Q: The target is a bacterial DUF4258 domain-containing protein: MKKEFGLHWIKNKILTKEYECSSHAEEERESEKITLDDIEQSIINGEILEHYPDDQRGECCLLLGYNKEGYPTHIVCGRTISDKLRIITVYIPSLPKWLDEKTRRR

The starting antibody Fv, numbered sequentially along each chain, is: VH: EVQLVESGGGLVQPGGSLRLSCAASGFTFSFYDMNWVRQAPGKGLEWVSWIDAYPGSTWYADSVKGRFTISRDNAKNSLSLQMNSLRDEDTAVYYCARERPSYRGYPMDVWGQGTTVTVSS VL: DIQMTQSPSSVSASVGDRVTITCRASQGISKYLAWYQQKPGKAPKFLIYAASSLHSGVPSRFSGSGSGTDFTLTISSLQPEDFATYYCLQNYATPLTFGGGTKVEIK

Computed backbone of the complex, before any changes:
């Protein structure tokens, strides 16, 4: 039985370690020095900023969370065919796109 | 090697339509924001349009709003600009340019070589 | 919309000269200003981001400064390959807007 894609499902997948990172997410987190623990903590305390139900790459959402040091992290999350959480990309919200952790460039 | 290659320029009459394409290679296209920027003969640079990587929202300069449509096909690594109701002042070289959305405040960092649109009666 | 006023529109200079180009934003853009170099028949080339940070591979004779509304690009000792048109760009808000350009010509 597959549960609905949403914040509760996402947090459950983190708690049960049922997730994988895309190759792009691995590259991005290495360049930003974002650990897997940072991703997990950010998702656990996070909120959905934006939901992309009709994205060409499949349903996904943008999460905002904070690492243990209080720094904001954006995580784009989706679902794999095998019903795992997919970490599609991860980054520190900054310019040019983000004026702050919640505000897109107008 | 990162490359952007525009195509689809040409000569068109006022009121006509033209579709520009930009082929991307050497990077993961679907994670980058994309822009069109134009330059009229002997003139400066003018930003035309922007489409983000997530969720694919679009933005337009006032001078083209309602006439131009930016779109992307991430499966084909392709950016497009549909130009309708063309005017003499749309005559320019059109560049596509990529933008890394959240990285150090970087501007458009890689540009194509451009494709020329001439609107003339 | 944020207007970028760039000056001078052109400058004639010799190899070795110091060249200074300015941009003024119609409202505060913090440090979110970039500089581009463009040679005839070519696409613009990215030089400086965040007002003062050099892009990788850009020679150290290029420098940028400013914050808020007033920004400057300086070429400390002009080289033959620096004869080009230079543009500022604000990437703080849409519409993204360029300055009018400064053509640096050989004297």
């Amino acid at each position: 039985m597959k549960k609905e894609f949403g914040l509760h499902w996402i947090k459950n997948k983190i708690l049960t370690k049922e997730y994988e990172c895309s190759s792009h997410a691995e590259e991005e987190r290495e360049s930003e020095k974002i650990t897997l623990d940072d991703i997990e903590q950010s998702i656990i305390n996070g909120e959905i900023l934006e939901h992309y139900p009709d994205d060409q790459r499949g349903e996904c959402c943008l999460l905002l969370g904070y690492n243990k040091e209080g720094y904001p992290t954006h995580i784009v999350c989706g679902r794999t065919i095998s019903d795992k959480l997919r970490i599609i990309t991860v980054y520190i919200p900054s310019l040019p796109k983000w004026l702050d952790e919640k505000t897109r460039r107008r | 090697e990162v490359q952007l290659v525009e195509s689809g320029g040409g000569l068109v009459q006022p009121g006509g339509s033209l579709r520009l394409s930009c082929a991307a290679s050497g990077f993961t296209f679907s994670f980058y924001d994309m822009n069109w920027v134009r330059q009229a003969p002997g003139k400066g640079l003018e930003w035309v349009s922007w489409i983000d990587a997530y969720p694919g929202s679009t933005w337009y300069a006032d001078s083209v709003k309602g006439r131009f449509t930016i779109s992307r096909d991430n499966a084909k690594n392709s950016l497009s600009l549909q130009m309708n109701s063309l005017r003499d002042e749309d005559t320019a070289v059109y560049y596509c340019a990529r933008e890394r959305p959240s990285y150090r405040g970087y501007p458009m960092d890689v540009w194509g070589q451009g494709t020329t649109v001439t609107v003339s009666s | 919309d944020i207007q970028m006023t760039q000056s001078p529109s052109s400058v004639s200079a010799s190899v070795g000269d110091r060249v200074t180009i300015t941009c003024r934003a119609s409202q505060g853009i913090s440090k979110y200003l970039a500089w581009y170099q463009q040679k005839p028949g070519k696409a613009p080339k990215f030089l400086i981001y965040a007002a003062s940070s050099l892009h990788s591979g850009v020679p150290s004779r290029f420098s940028g400064s400013g914050s808020g509304t007033d920004f400057t690009l300086t070429i400390s000792s002009l080289q033959p390959e620096d004869f080009a048109t230079y543009y500022c760009l604000q990437n703080y808000a849409t519409p993204l807007t360029f300055g009018g350009g400064t053509k640096v010509e050989i004297k």

A: Every structure and binding outcome discussed here is a computed prediction, not a measurement.

Q: The first step makes three heavy-chain substitutions: D to F at position 52, E to D at position 99 and S to T at position 102. D52 and E99 form salt bridges with target R104 and R105 respectively, while S102 touches target Y91 and S94. What happens?

A: The modelled interface holds level, so the starting design remains the current lead. The pose shifts: heavy-chain F52 rests against target K97 and R104, heavy-chain D99 pairs with that same lysine, and heavy-chain T102 makes little contact. Gains may offset losses.

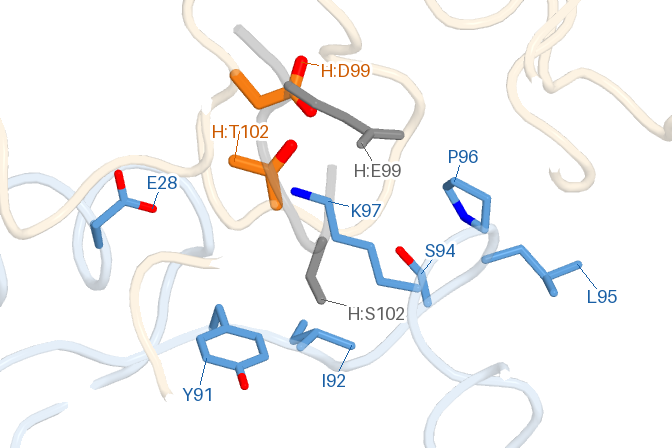
Heavy-chain S to T at position 102 and E to D at position 99 (old side chains gray, new orange), with target Y91, S94 and K97 in blue. Each close-up shows one of several predicted models, with close polar atoms joined by dashes; the text goes by what most predictions agree on, which may be fewer bonds.

Q: What about light-chain N to D at position 91, A to L at position 93 and T to G at position 94? The original residues contact target R105 and R106, largely through backbone hydrogen bonds.

A: The modelled interface deteriorates sharply. No reliable pose emerges, so contacts cannot explain the loss, and no single substitution can be blamed.

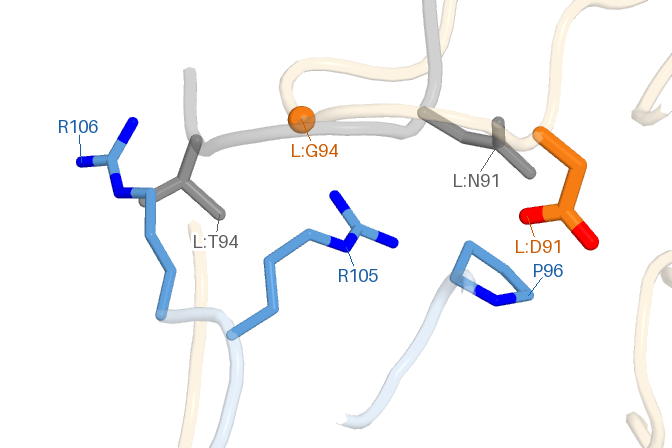
Light-chain N to D at position 91 and T to G at position 94, with target P96, R105 and R106.

Q: Heavy-chain G105, in CDR-H3, shares a backbone hydrogen bond with target L95. How does G to L at position 105 fare?

A: Little changes overall, and the current lead stays. The leucine leans on target L95 in a shifted pose, while heavy-chain E99 loses its salt bridge to target R105. The added bulk seems tolerated without net benefit.

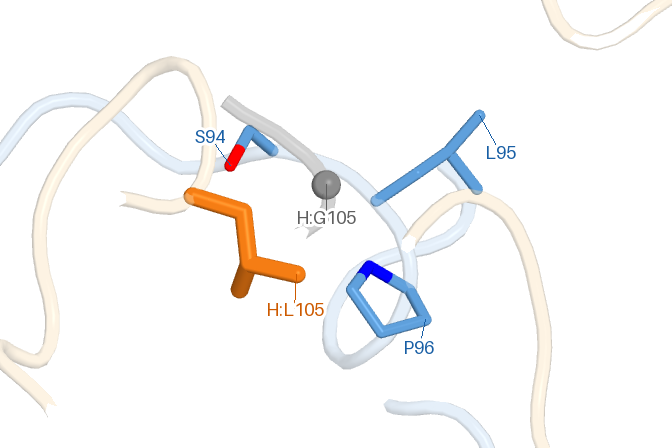
Heavy-chain G to L at position 105, with target S94, L95 and P96.

Q: In CDR-H1, heavy-chain S30 touches target R57 and hydrogen-bonds to it through the backbone. What does S to E at position 30 do?

A: The modelled interface improves greatly, making this the current lead. The backbone bond persists, and heavy-chain W50 and Y54 gain packing, though some other contacts lapse. Glutamate's negative charge plausibly suits the positive arginine, although no salt bridge between them appears.

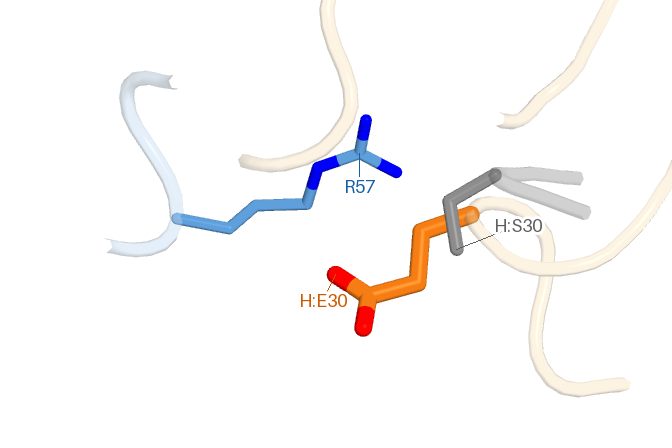
Heavy-chain S to E at position 30, with target R57.

Q: Heavy-chain F31 lies against target H24 and I88. What follows from F to Y at position 31?

A: The modelled interface is about as good as before, and the substitution is not kept. Tyrosine retains both contacts, suggesting that the ring does the packing and the hydroxyl adds little.

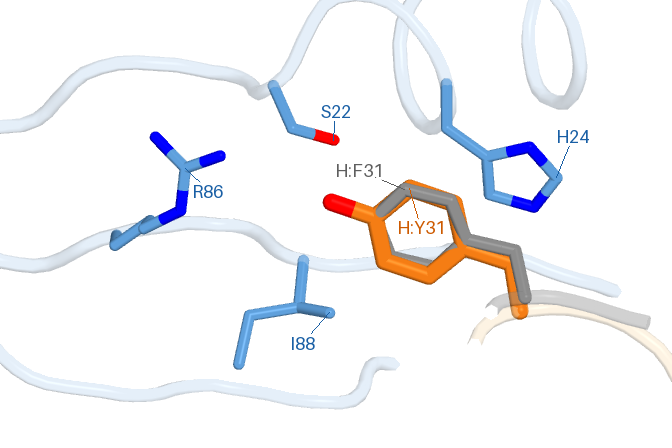
Heavy-chain F to Y at position 31, with target H24 and I88.

Q: And heavy-chain Y to H at position 103, where the tyrosine now meets target S31 and E32?

A: The result is comparable, so the current lead stands. Histidine hydrogen-bonds to target E32 and the I92 backbone, and touches target Y91. These polar bonds may only repay the cost of displacing water.

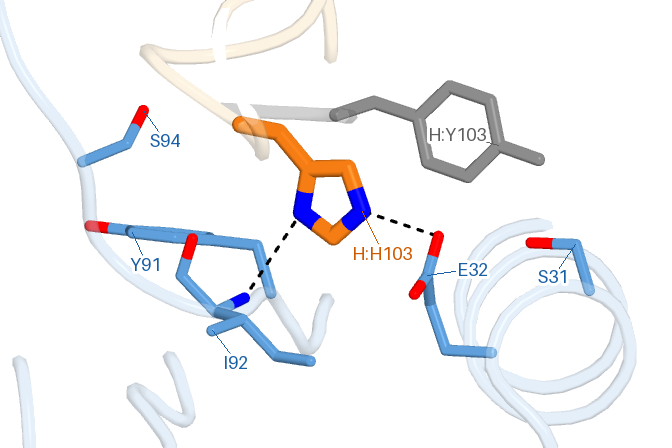
Heavy-chain Y to H at position 103, with target S31, E32, Y91 and I92.

Q: Heavy-chain E30 holds target R57 through a backbone bond. What comes of E to Y at position 30?

A: A large deterioration of the modelled interface follows. Tyrosine lies against the arginine, but the backbone bond goes, the pose moves, and heavy-chain R104 loses a salt bridge to target E32. This fits a preference for an acidic residue over a bulky ring here.

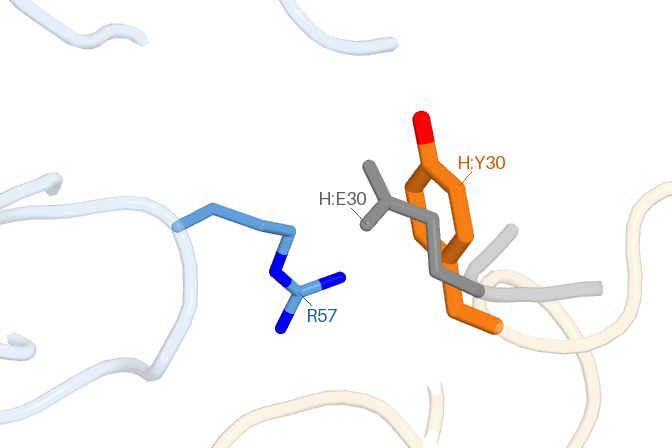
Heavy-chain E to Y at position 30, with target R57.

Q: This step combines heavy-chain F to Y at position 31, D to Y at position 52 and S to A at position 57. F31 touches target H24 and I88, D52 forms salt bridges with target K97 and R104, and S57 has no stable contact. The result?

A: The modelled interface deteriorates. Positions 31 and 57 behave as before, while the tyrosine at 52 replaces both salt bridges with packing. Lost charge pairing is a plausible cause, but it is not isolated, and phenylalanine there was tolerated in another combination.

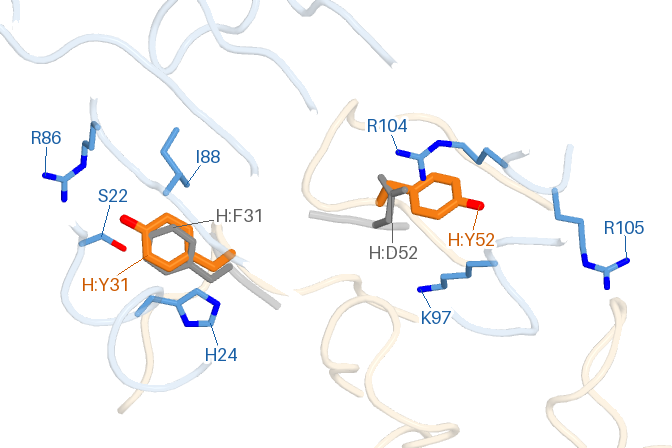
Heavy-chain F to Y at position 31 and D to Y at position 52, with target H24, I88, K97 and R104.

Q: Suppose heavy-chain F to Y at position 31 comes with Y to L at position 32 and Y to F at position 54. F31 meets target H24 and I88, Y32 only grazes that histidine, and Y54 contacts target R57, C60, V76 and I88.

A: Here the modelled interface improves, and all three enter the current lead. Heavy-chain Y31 keeps the same partners, while heavy-chain L32 and T28 settle against target H24. Heavy-chain F54 gives up a hydrogen bond to target R57 but adds packing with target Y52 and a backbone bond to target R104. Since the position 31 change was neutral alone, better nonpolar packing at 32 or 54 is the likelier cause.

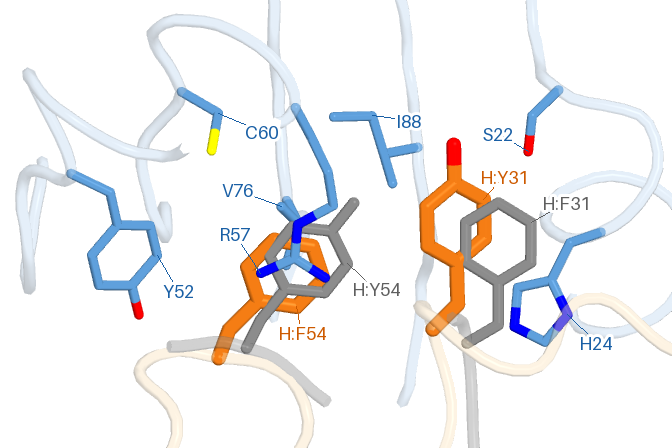
Heavy-chain Y to F at position 54 and F to Y at position 31, with target H24, Y52, R57, C60, V76 and I88.

Q: What about heavy-chain Y to W at position 106 with light-chain N to Q at position 91? The tyrosine has no lasting contact, and the asparagine just brushes target L95 and P96.

A: The pair improves the modelled interface and is carried forward. Tryptophan reaches target Y91, K97 and W98, while glutamine stays peripheral. The larger ring probably supplies the gain, though neither substitution is tested alone.

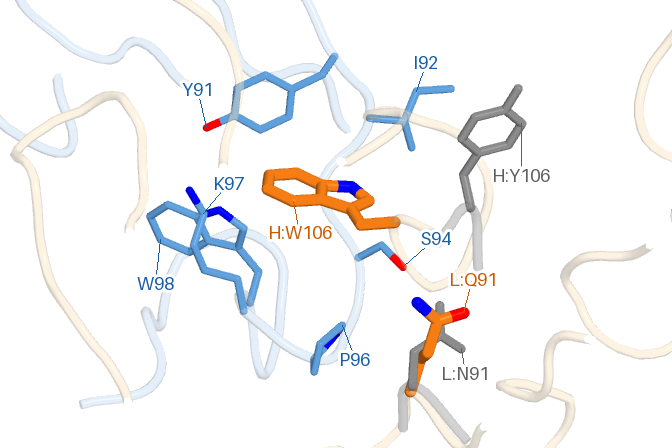
Heavy-chain Y to W at position 106 and light-chain N to Q at position 91, with target Y91, P96, K97 and W98.

Q: The backbone of heavy-chain G105 now hydrogen-bonds to target S94. How does G to D at position 105 turn out?

A: The modelled interface deteriorates badly. Aspartate finds no steady partner, and the bond is lost. Leucine was tolerated in the starting design, so the trouble may be unpaired charge, or a loop that now has less room.

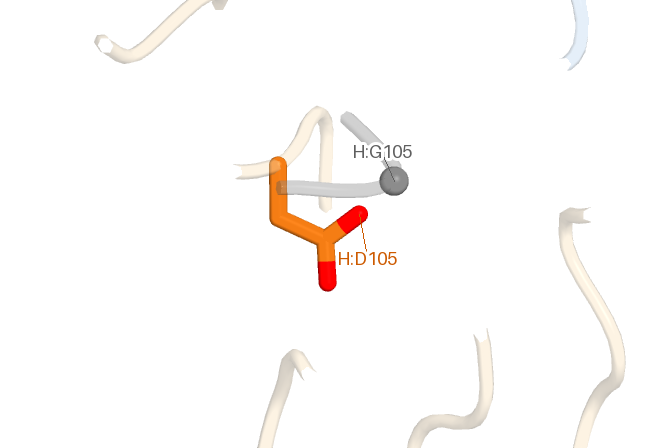
Heavy-chain G to D at position 105, with the old binder overlaid on the new pose and no target residue near enough to draw.

Q: Heavy-chain F54, in CDR-H2, sits among target Y52, R57, C60, V76 and I88. What does F to M at position 54 give?

A: It gives a steep deterioration of the modelled interface. Methionine keeps three of those partners but loses target R57 and I88. A flexible chain apparently fills this pocket less well than an aromatic ring.

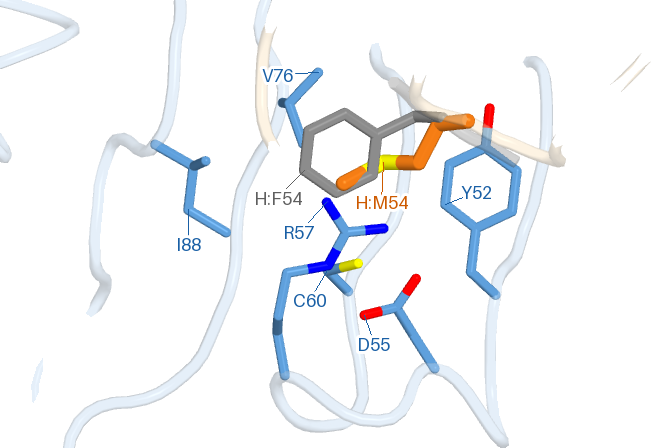
Heavy-chain F to M at position 54, with target Y52, R57, C60, V76 and I88.

Q: Next door, heavy-chain A53 makes a backbone hydrogen bond to target R57. What about A to W at position 53?

A: The modelled interface deteriorates severely. Tryptophan presses against target R57 and V76 without that bond, and heavy-chain F54 loses target R57, C60 and V76. The large ring seems to crowd its neighbour out of the pocket.

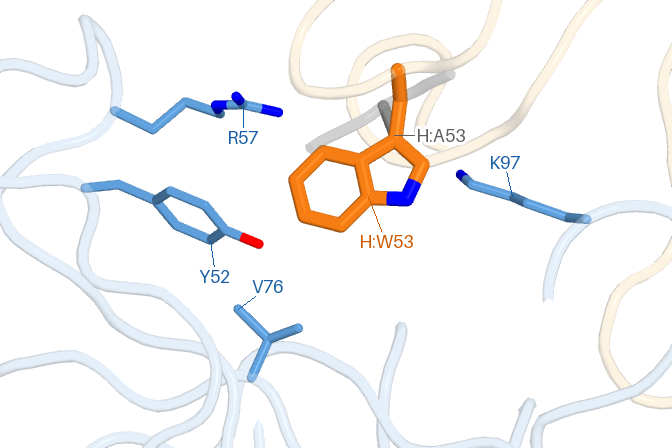
Heavy-chain A to W at position 53, with target Y52, R57 and V76.

Q: And heavy-chain A to Q at position 53 with light-chain Y to W at position 32? The old residues contact target R57 and L95 respectively.

A: The deterioration is large, and the model offers no trustworthy pose to explain it. Crowding at position 53 would fit the previous step, but the light-chain substitution could also contribute.

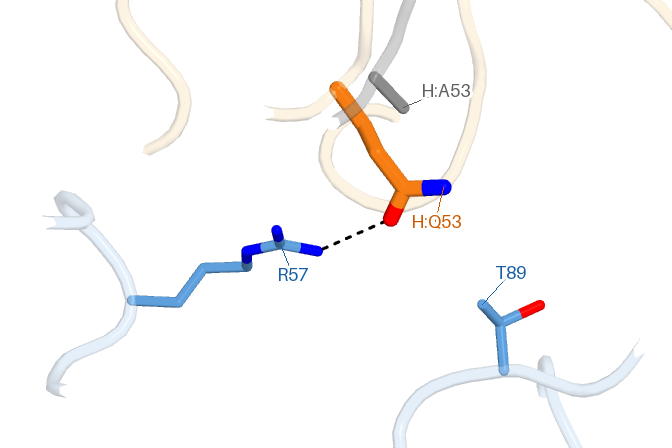
Heavy-chain A to Q at position 53, with target R57 and T89.

Q: Another step joins heavy-chain E to S at position 30 with light-chain Y to E at position 32 and A to S at position 93. The glutamate contacts target R57, the tyrosine meets target L95, and the alanine skims target P96 and R105. What happens?

A: The modelled interface deteriorates greatly. All three positions keep their partners, though heavy-chain W106 loses target W98 and light-chain T94 loses target R105. Contacts explain little here. Undoing the favorable glutamate at 30 probably costs something, as may placing a charge beside a leucine.

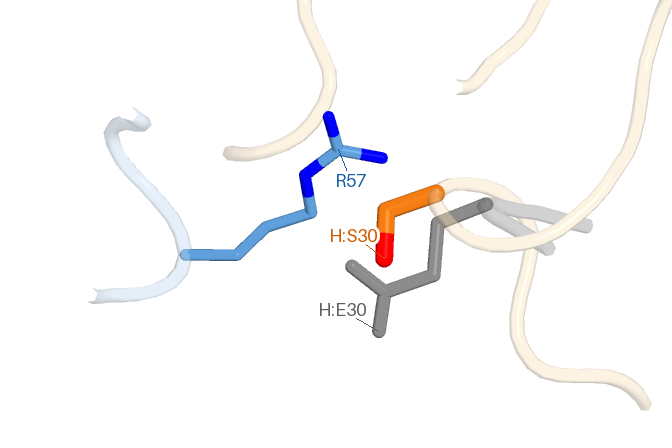
Heavy-chain E to S at position 30, with target R57.

Q: Which design ranks highest overall?

A: The current lead from step ten, carrying heavy-chain E30, Y31, L32, F54 and W106 plus light-chain Q91. Its interface is confidently modelled and greatly improved over the start. Its sequence is: VH: EVQLVESGGGLVQPGGSLRLSCAASGFTFEYLDMNWVRQAPGKGLEWVSWIDAFPGSTWYADSVKGRFTISRDNAKNSLSLQMNSLRDEDTAVYYCARERPSYRGWPMDVWGQGTTVTVSS VL: DIQMTQSPSSVSASVGDRVTITCRASQGISKYLAWYQQKPGKAPKFLIYAASSLHSGVPSRFSGSGSGTDFTLTISSLQPEDFATYYCLQQYATPLTFGGGTKVEIK

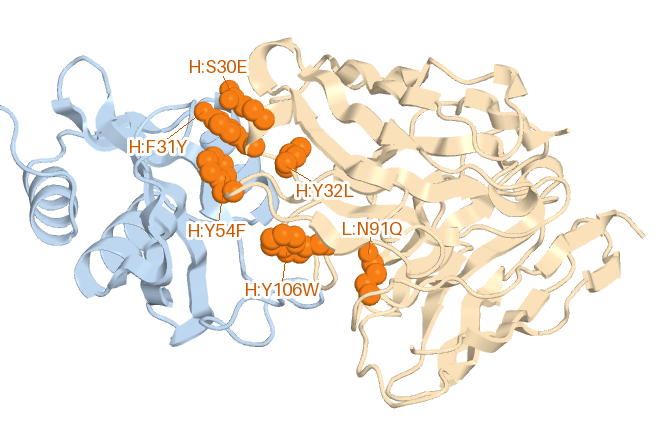
The whole final complex, with the target pale blue, the binder pale orange and side chains that differ from the start as orange spheres.

Q: What does this target want from a binder?

A: On the heavy chain, the predictions favor glutamate at 30 near target R57, a small residue at 53, and an aromatic ring at 54 against target Y52, C60, V76 and I88. Combined substitutions also support heavy-chain leucine at 32 against target H24 and tryptophan at 106 against target Y91, K97 and W98. Acidic heavy-chain D33 and D52 complement the target's K97 and R104 patch, while light-chain Y32 and Y92 cover target L95.

The predictions disfavor heavy-chain tyrosine at 30, bulk at 53, methionine at 54 and aspartate at 105. They also argue for caution in changing several CDR-L3 residues at once beside target R105 and R106.